Side-chain substitutions in a nanobody directed at a cupredoxin-like protein

The target was a cupredoxin-like domain-containing protein from Alicyclobacillus. Its site was made of loops and a neighbouring strand, where acidic side chains lay among aromatic and other nonpolar ones. All structures and binding effects described here came from computation, and none was measured.

Target sequence: MPRWMAAAAVCLVCVFPANAEAAARTVEIQATDQGFVPANVIAMVDQPIHLHVVNKGTRVHQFSIPFYRIFSRNLGPGEVTDIEFAPWTQGRYEMASDPGGNMSPEFRGWFIVTDQK

Starting nanobody, numbered sequentially along the chain: QVQLVESGGGLVRPGGSLRLSCAASGSTFGIFIMGWYRQAPGKQRELVARIKNDGSIKYADSVKGRFTISRDNAKNAVYLQMNSLKPEDTAVYYCNARSYSPNHKFYWGQGTQVTVSS

Modelled complex:
């Protein structure tokens, strides 16, 4: 089970009970029954980013960025997943909801990584 | 799971030097990038330098020519030689490792304070 919250948070989330400065900019992503909001997320190469993904729909959804080997668990309505990492290659990468895990996503968005521009 | 242990921080005067060290232990097989980030109060944590398994290196523009990253793959260790330090380099410096592991993509050390002041 790819639990990015566990991977990204082993050091930071577990030790962050107080309001210490965040390691990363937080981006809120809603998985709705119609798609991601926002549908495009912009990040920078080697800059830490925290993706806070919440299922705001009525069905099961999922969050993935396959190029970066990011795959959340399935998210029931109201459930969340938190992913912290730093992208290492600039480019335009698909992010997707694929709760079946069969490479047939119900909807897609874009994770766009820029290099110092 | 990976543990990162940093050392080498401290207080120095402008123009001085420090050498940071970081050793990785635990399940290090999937680690393919190691590096250093820094975070000053009120700012986002920013890349200082990183080195990939293939030896390729990237520096932040603000430290090029002054800082040198190196890696000892046999020891799973990374080093940051910091020369010509400026007050603007004052921050907590964090060792970082990036992994292909499906469960743990990103590891931080606890941080080491570097203070550059008269």
């Amino acid at each position: 089970m790819p639990r990015w919250m566990a991977a990204a948070a082993v050091c930071l989330v577990c030790v962050f009970p107080a309001n210490a400065e965040a390691a990363a900019r937080t981006v809120e992503i809603q998985a709705t029954d119609q798609g991601f909001v926002p549908a495009n997320v912009i990040a920078m190469v080697d800059q830490p980013i925290h993706l806070h993904v919440v299922n705001k729909g009525t069905r099961v959804h999922q969050f993935s960025i396959p190029f970066y080997r990011i795959f959340s668990r399935n998210l029931g309505p109201g459930e969340v997943t938190d992913i912290e990492f730093a992208p290492w290659t600039q480019g335009r990468y698909e992010m997707a909801s694929d709760p079946g895990g069969n490479m047939s996503p119900e909807f897609r968005g874009w994770f766009i990584v820029t290099d110092q521009k | 799971q990976v543990q990162l242990v940093e050392s080498g921080g401290g207080l120095v005067r402008p123009g001085g030097s420090l050498r940071l060290s970081c050793a990785a232990s635990g399940s290090t097989f999937g680690i393919f990038i190691m590096g250093w980030y820094r975070q000053a109060p009120g700012k986002q944590r920013e890349l200082v330098a990183r080195i990939k398994n293939d030896g390729s290196i990237k520096y932040a523009d603000s430290v090029k020519g002054r800082f040198t990253i190196s890696r000892d793959n046999a020891k799973n260790a990374v080093y940051l030689q910091m020369n010509s330090l400026k007050p603007e380099d004052t921050a907590v410096y964090y060792c970082n490792a990036r992994s292909y592991s499906p469960n743990h993509k990103f590891y931080w050390g606890q941080g080491t304070q570097v203070t550059v002041s008269s």

At the outset, the nanobody's Lys58 and Arg98 formed salt bridges with target Asp46, its CDR1 leaned on target Trp88, and its CDR3 reached target Arg69 and the Glu84–Ala86 segment. Each mutant was made from, and compared with, the best design so far, termed the baseline.

1. The first mutant combined Ser101→Glu, Pro102→Glu and Phe106→Gln in CDR3. Only Phe106 had made steady contact, resting on target Pro48, Glu84, Phe85 and Ala86. The prediction was that binding fell steeply. No reliable arrangement of the complex emerged; added negative charge near an acidic site may have contributed.

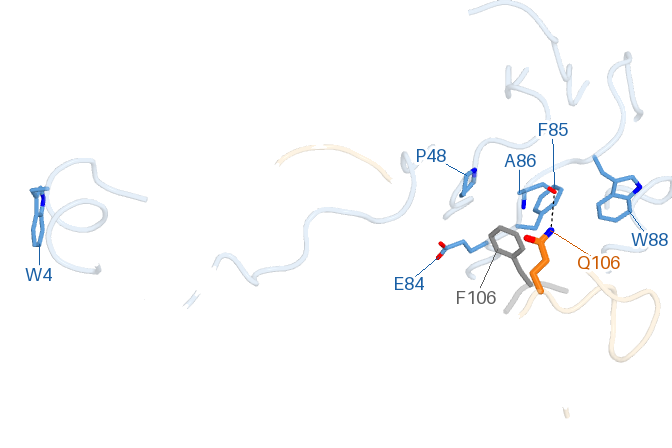
Phe106→Gln near target Pro48 and Glu84–Ala86, with the old side chain gray, the new one orange and target residues blue. Throughout, dashed lines are the polar contacts of just the one model drawn; some don't hold up in repeat predictions, and the text doesn't count them.

2. Ile33→Leu altered a CDR1 residue touching target Trp88, while Phe106→Glu altered the contact with target Pro48 and Glu84–Ala86. When both were introduced, the modelled complex was far weaker. Its geometry was uncertain, and the pair's effects could not be separated.

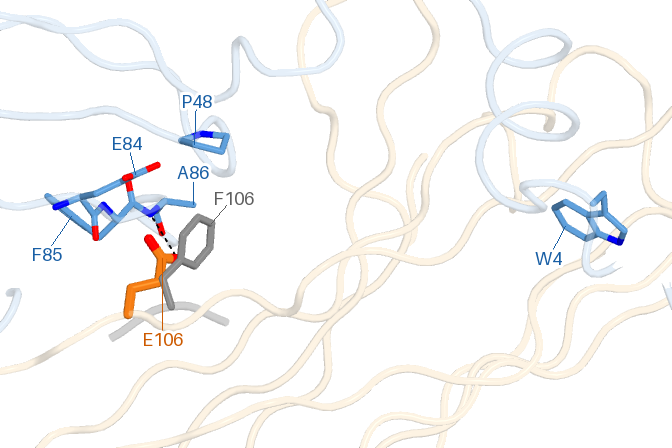
Phe106→Glu with target Pro48, Glu84, Phe85 and Ala86.

3. Phe106→Glu alone replaced the ring lying on that same patch. It was flagged as a probable large loss of affinity. Again no dependable pose formed, so this substitution sufficed for the damage, plausibly by placing a carboxylate beside target Glu84 and nonpolar neighbours.

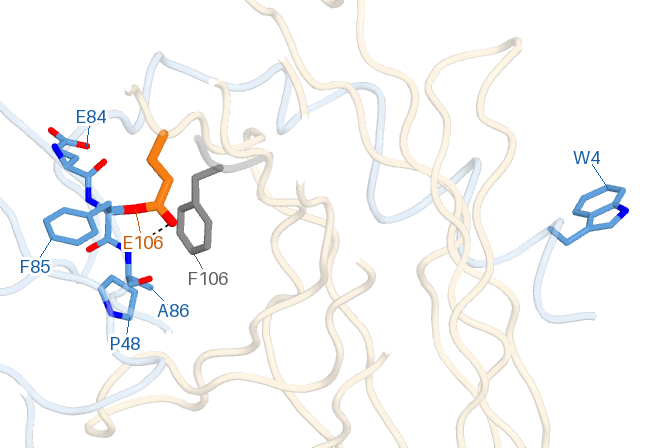
The single substitution Phe106→Glu beside target Pro48 and Glu84–Ala86.

4. Arg98→Lys was paired with Pro102→Thr, at a position without steady contact. Arg98 had bridged to target Asp46 and hydrogen-bonded to the target's Ala86 backbone. The computed consequence for complex formation was a loss. The nanobody shifted, Lys98 lay against target Trp88, and binder Arg50 engaged Asp46 instead. Lysine perhaps could not reproduce the branched hydrogen bonding of arginine.

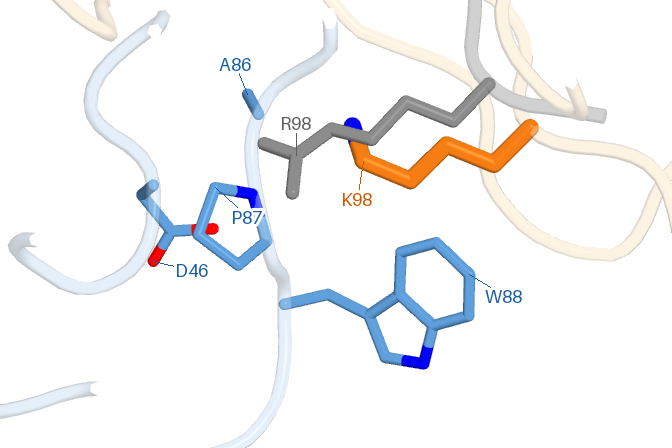
Arg98→Lys among target Asp46, Ala86, Pro87 and Trp88.

5. Phe32→Tyr added a hydroxyl to a CDR1 ring touching target Trp88, and Asn103→Asp charged a CDR3 residue with no steady partner. Binding was predicted to decline. Tyr32 kept its contact, but the pose moved and binder Arg50 displaced Arg98 as a salt-bridge partner of target Asp46. Neither substitution could be singled out.

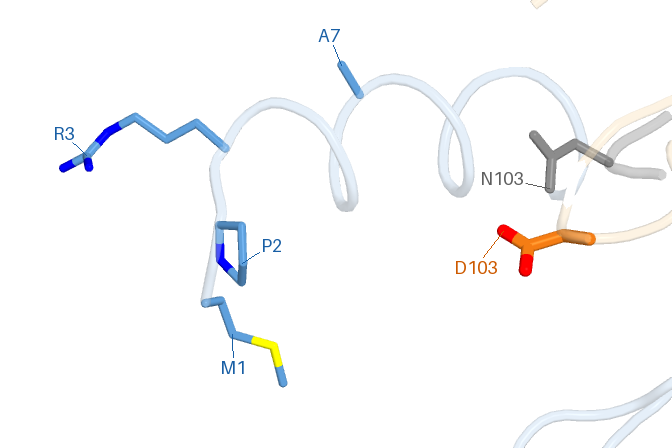
Asn103→Asp with target Met1, Pro2, Arg3 and Ala7.

6. Pro102→Asp, away from steady contact, accompanied Phe106→Pro over target Pro48 and Glu84–Ala86. With these in place, the modelled complex was weaker. Pro106 touched only Glu84, and fresh contacts in a shifted pose, including binder Asn103 against target Ile70, did not compensate. Moving a proline may have distorted CDR3.

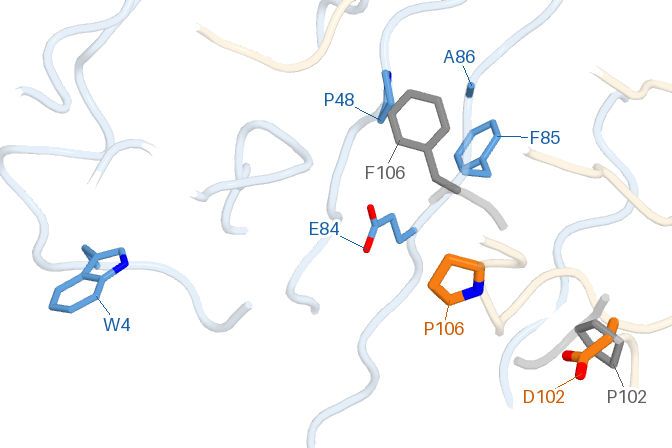
Phe106→Pro and Pro102→Asp, with target Pro48 and Glu84–Ala86.

7. Tyr100→Glu replaced the CDR3 ring that lay along target Arg69. A probable loss of affinity was indicated. Although glutamate could in principle pair with arginine, the complex could not be placed with confidence, suggesting that the aromatic face served better there.

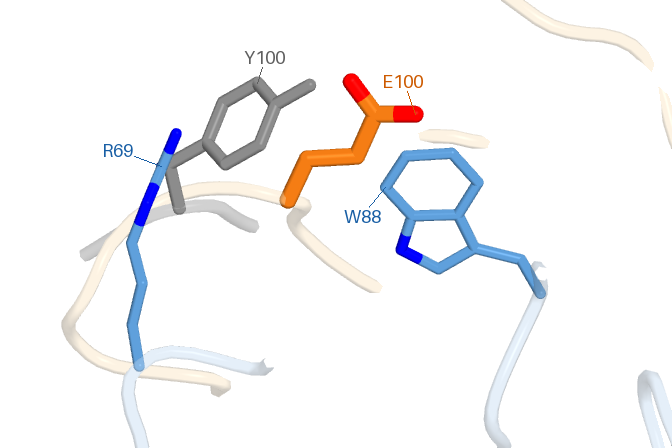
Tyr100→Glu near target Arg69 and Trp88.

8. Ile33→Ala shortened a side chain touching target Trp88, and Phe106→Glu again changed the contact around target Glu84. The expected result was a large loss in complex formation. The pose was unresolved, and because Glu106 alone had done as much, little was learned about Ala33.

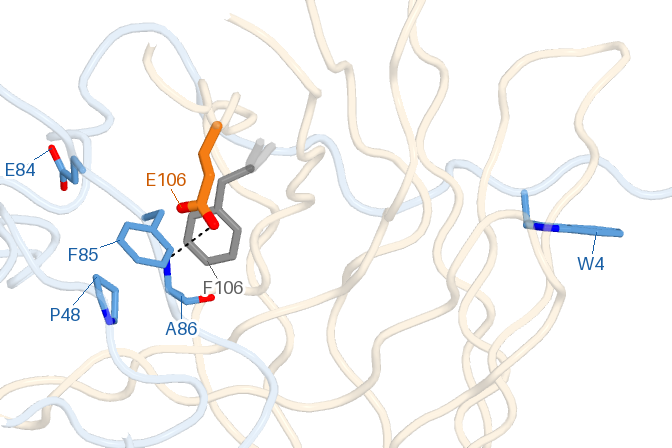
Phe106→Glu against target Pro48 and Glu84–Ala86.

9. Phe32→Glu exchanged a CDR1 ring on target Trp88 for an acid. Predicted binding stayed about level, and the baseline was retained. Glu32 found no steady partner, but the nanobody shifted and its Tyr100 reached Trp88, possibly making up the difference.

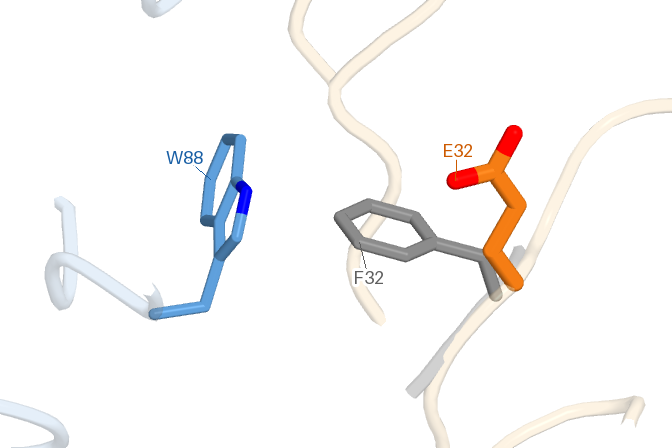
Phe32→Glu beside target Trp88.

10. Phe106→Ser put a small, neutral side chain where the ring had covered target Pro48 and Glu84–Ala86. Upon this substitution the modelled complex was tighter, and the mutant became the baseline. Ser106 touched only target Phe85. In the shifted pose, binder Tyr100 left target Arg69, while binder Lys105 met target Ile70 and hydrogen-bonded to the target's Tyr68 backbone. Removing bulk apparently allowed CDR3 to settle differently.

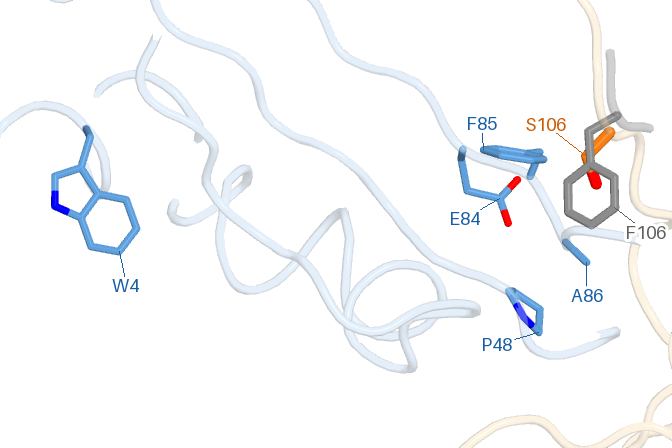
Phe106→Ser with target Pro48, Glu84, Phe85 and Ala86.

11. Phe32→Leu substituted an aliphatic group for the ring on target Trp88. The calculation pointed to a large loss of affinity. Leu32 still touched Trp88, but binder Arg98 lost target Asp46 and Pro87, and binder His104 took over the bond to target Tyr68 from Lys105. Since glutamate had been tolerated here in the earlier baseline, the cost probably reflected this rearrangement more than a strict need for a ring.

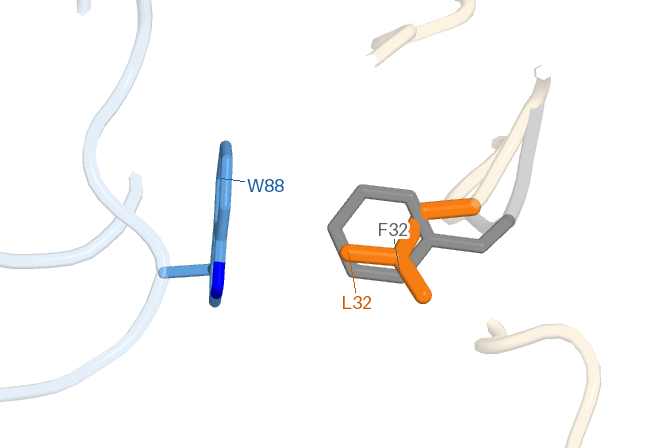
Phe32→Leu beside target Trp88.

12. Asn53→Asp and Lys58→Arg in CDR2 were combined with Ser106→Met. Asn53 had lacked steady contact, Lys58 had bridged to target Asp46 and Asp115, and Ser106 had touched target Phe85. The predicted effect on complex formation was a gain, and all three were carried forward. Arg58 kept both bridges, Met106 spanned target Glu84–Ala86, and binder Tyr100 met target Arg69 and Trp88. Flexible methionine may have restored coverage without the ring's rigidity, though its contribution was not isolated.

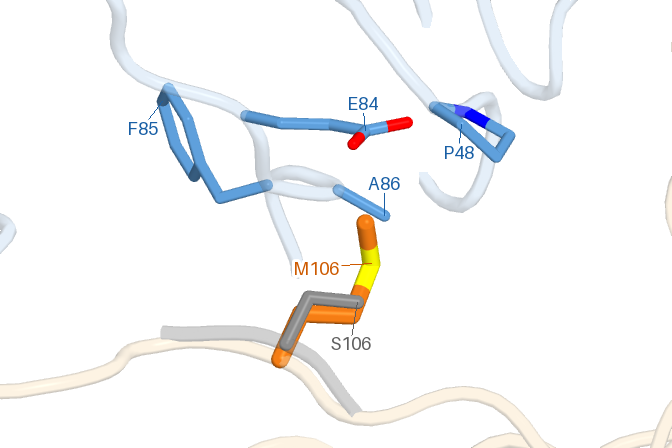
Ser106→Met with target Pro48 and Glu84–Ala86.

13. Arg50→Phe replaced a CDR2 residue that had come to form a salt bridge with target Asp46, and His104→Val changed a CDR3 residue lacking steady contact. Binding was computed to rise, and this mutant became the baseline. Phe50 lay against target Trp88, which the binder's Lys52 and Arg58 also reached as the pose shifted. Val104 contacted target Ile70 and Ile83, and its backbone hydrogen-bonded to that of target Glu84. Together, these gains apparently outweighed lost salt bridges to target Asp46 and Asp115.

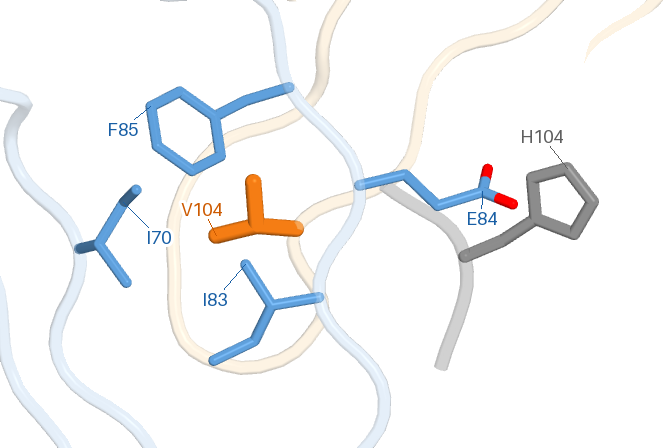
His104→Val with target Ile70, Ile83, Glu84 and Phe85, the old binder laid onto the new pose.

14. Phe32→Leu, Phe50→Ser and Ser101→Phe were made together. Both rings had touched target Trp88, Phe32 also touched target Arg69, and Ser101 had hydrogen-bonded to the target backbone at Arg69 and Phe71. With all three introduced, the predicted complex was much weaker. Leu32 kept only Trp88, Ser50 merely grazed target Asp46, and Phe101 had no steady partner. Binder Arg98 also lost its backbone bonds as the pose moved, so the damage was probably shared.

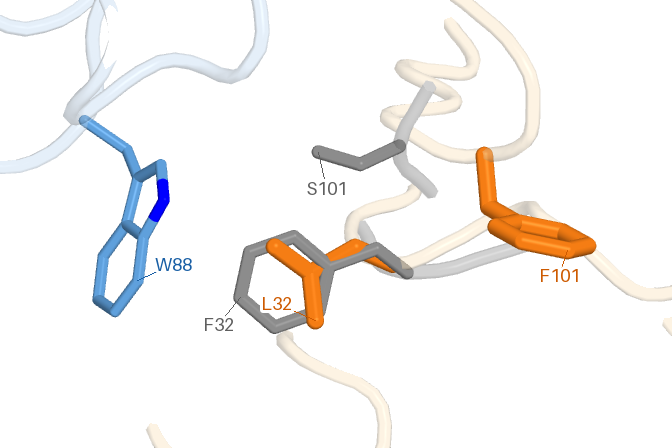
Ser101→Phe and Phe32→Leu with target Trp88, the old binder laid onto the new pose.

15. Met106→Glu charged the side chain now covering target Pro48 and Glu84–Ala86. A severe loss of affinity was flagged as likely. No trustworthy pose remained, consistent with repulsion from target Glu84 persisting in the remodelled interface.

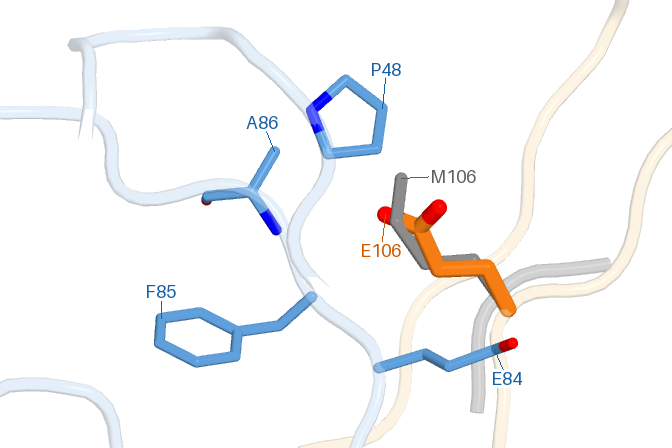
Met106→Glu with target Pro48 and Glu84–Ala86, the variant laid onto the earlier design's pose.

16. Ser56→Thr, at a CDR2 position without steady contact, accompanied Arg58→Lys. Arg58 had bridged to target Asp46 while touching target Trp88 and bonding to its backbone. The modelled outcome for the complex was a loss. Lys58 retained only the salt bridge, and binder Lys52 also left Trp88. Arginine's broad guanidinium group probably supplied more than charge.

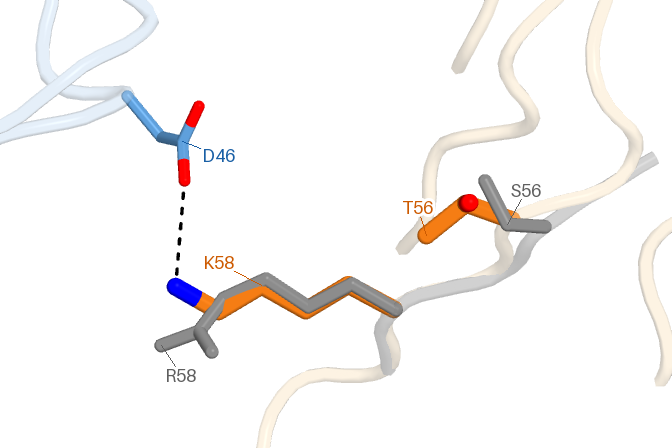
Arg58→Lys and Ser56→Thr with target Asp46, the old binder laid onto the new pose.

17. Asn103→Gly removed a CDR3 side chain that had no steady target contact. The prediction was a sharp drop in binding. Gly103 likewise had no partner, yet binder Phe32 lost target Arg69, and binder Lys52 and Arg58 no longer lay against target Trp88. Local contacts did not explain this; glycine may have loosened the loop.

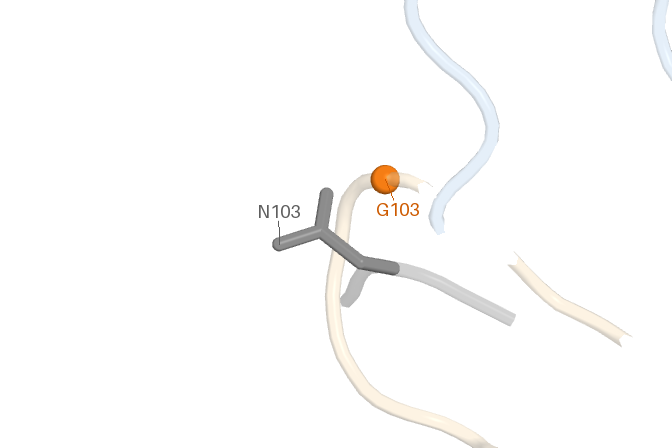
Asn103→Gly, with the old binder laid onto the new pose and no target residue close enough to be drawn.

The best design was mutant 13, which differed from the start by Arg50→Phe, Asn53→Asp, Lys58→Arg, His104→Val and Phe106→Met. It was predicted to bind far better, with a confidently modelled interface.

Final nanobody: QVQLVESGGGLVRPGGSLRLSCAASGSTFGIFIMGWYRQAPGKQRELVAFIKDDGSIRYADSVKGRFTISRDNAKNAVYLQMNSLKPEDTAVYYCNARSYSPNVKMYWGQGTQVTVSS

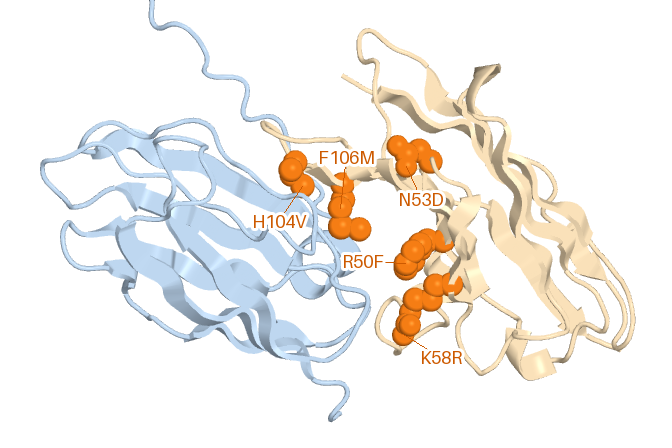
The final complex, with the target pale blue, the binder pale orange and side chains differing from the start as orange spheres.

The predictions favored surrounding target Trp88 with binder Phe32, Ile33, Phe50 and Lys52, plus an arginine at 58 that also paired with target Asp46. In CDR3, they favored Arg98 and a small polar Ser101 bonding to the target backbone between Tyr68 and Phe71, and a compact nonpolar residue at 104 against target Ile70 and Ile83. At binder position 106, serine and methionine both featured in improvements, with methionine covering target Pro48 and Glu84–Ala86 beside the framework's Tyr37 and Trp108. The predictions disfavored glutamate at 106 most consistently, along with glutamate at 100, leucine at 32 and glycine at 103. Lysine for arginine at 58 or 98 also fared worse, although each was tested only alongside another substitution.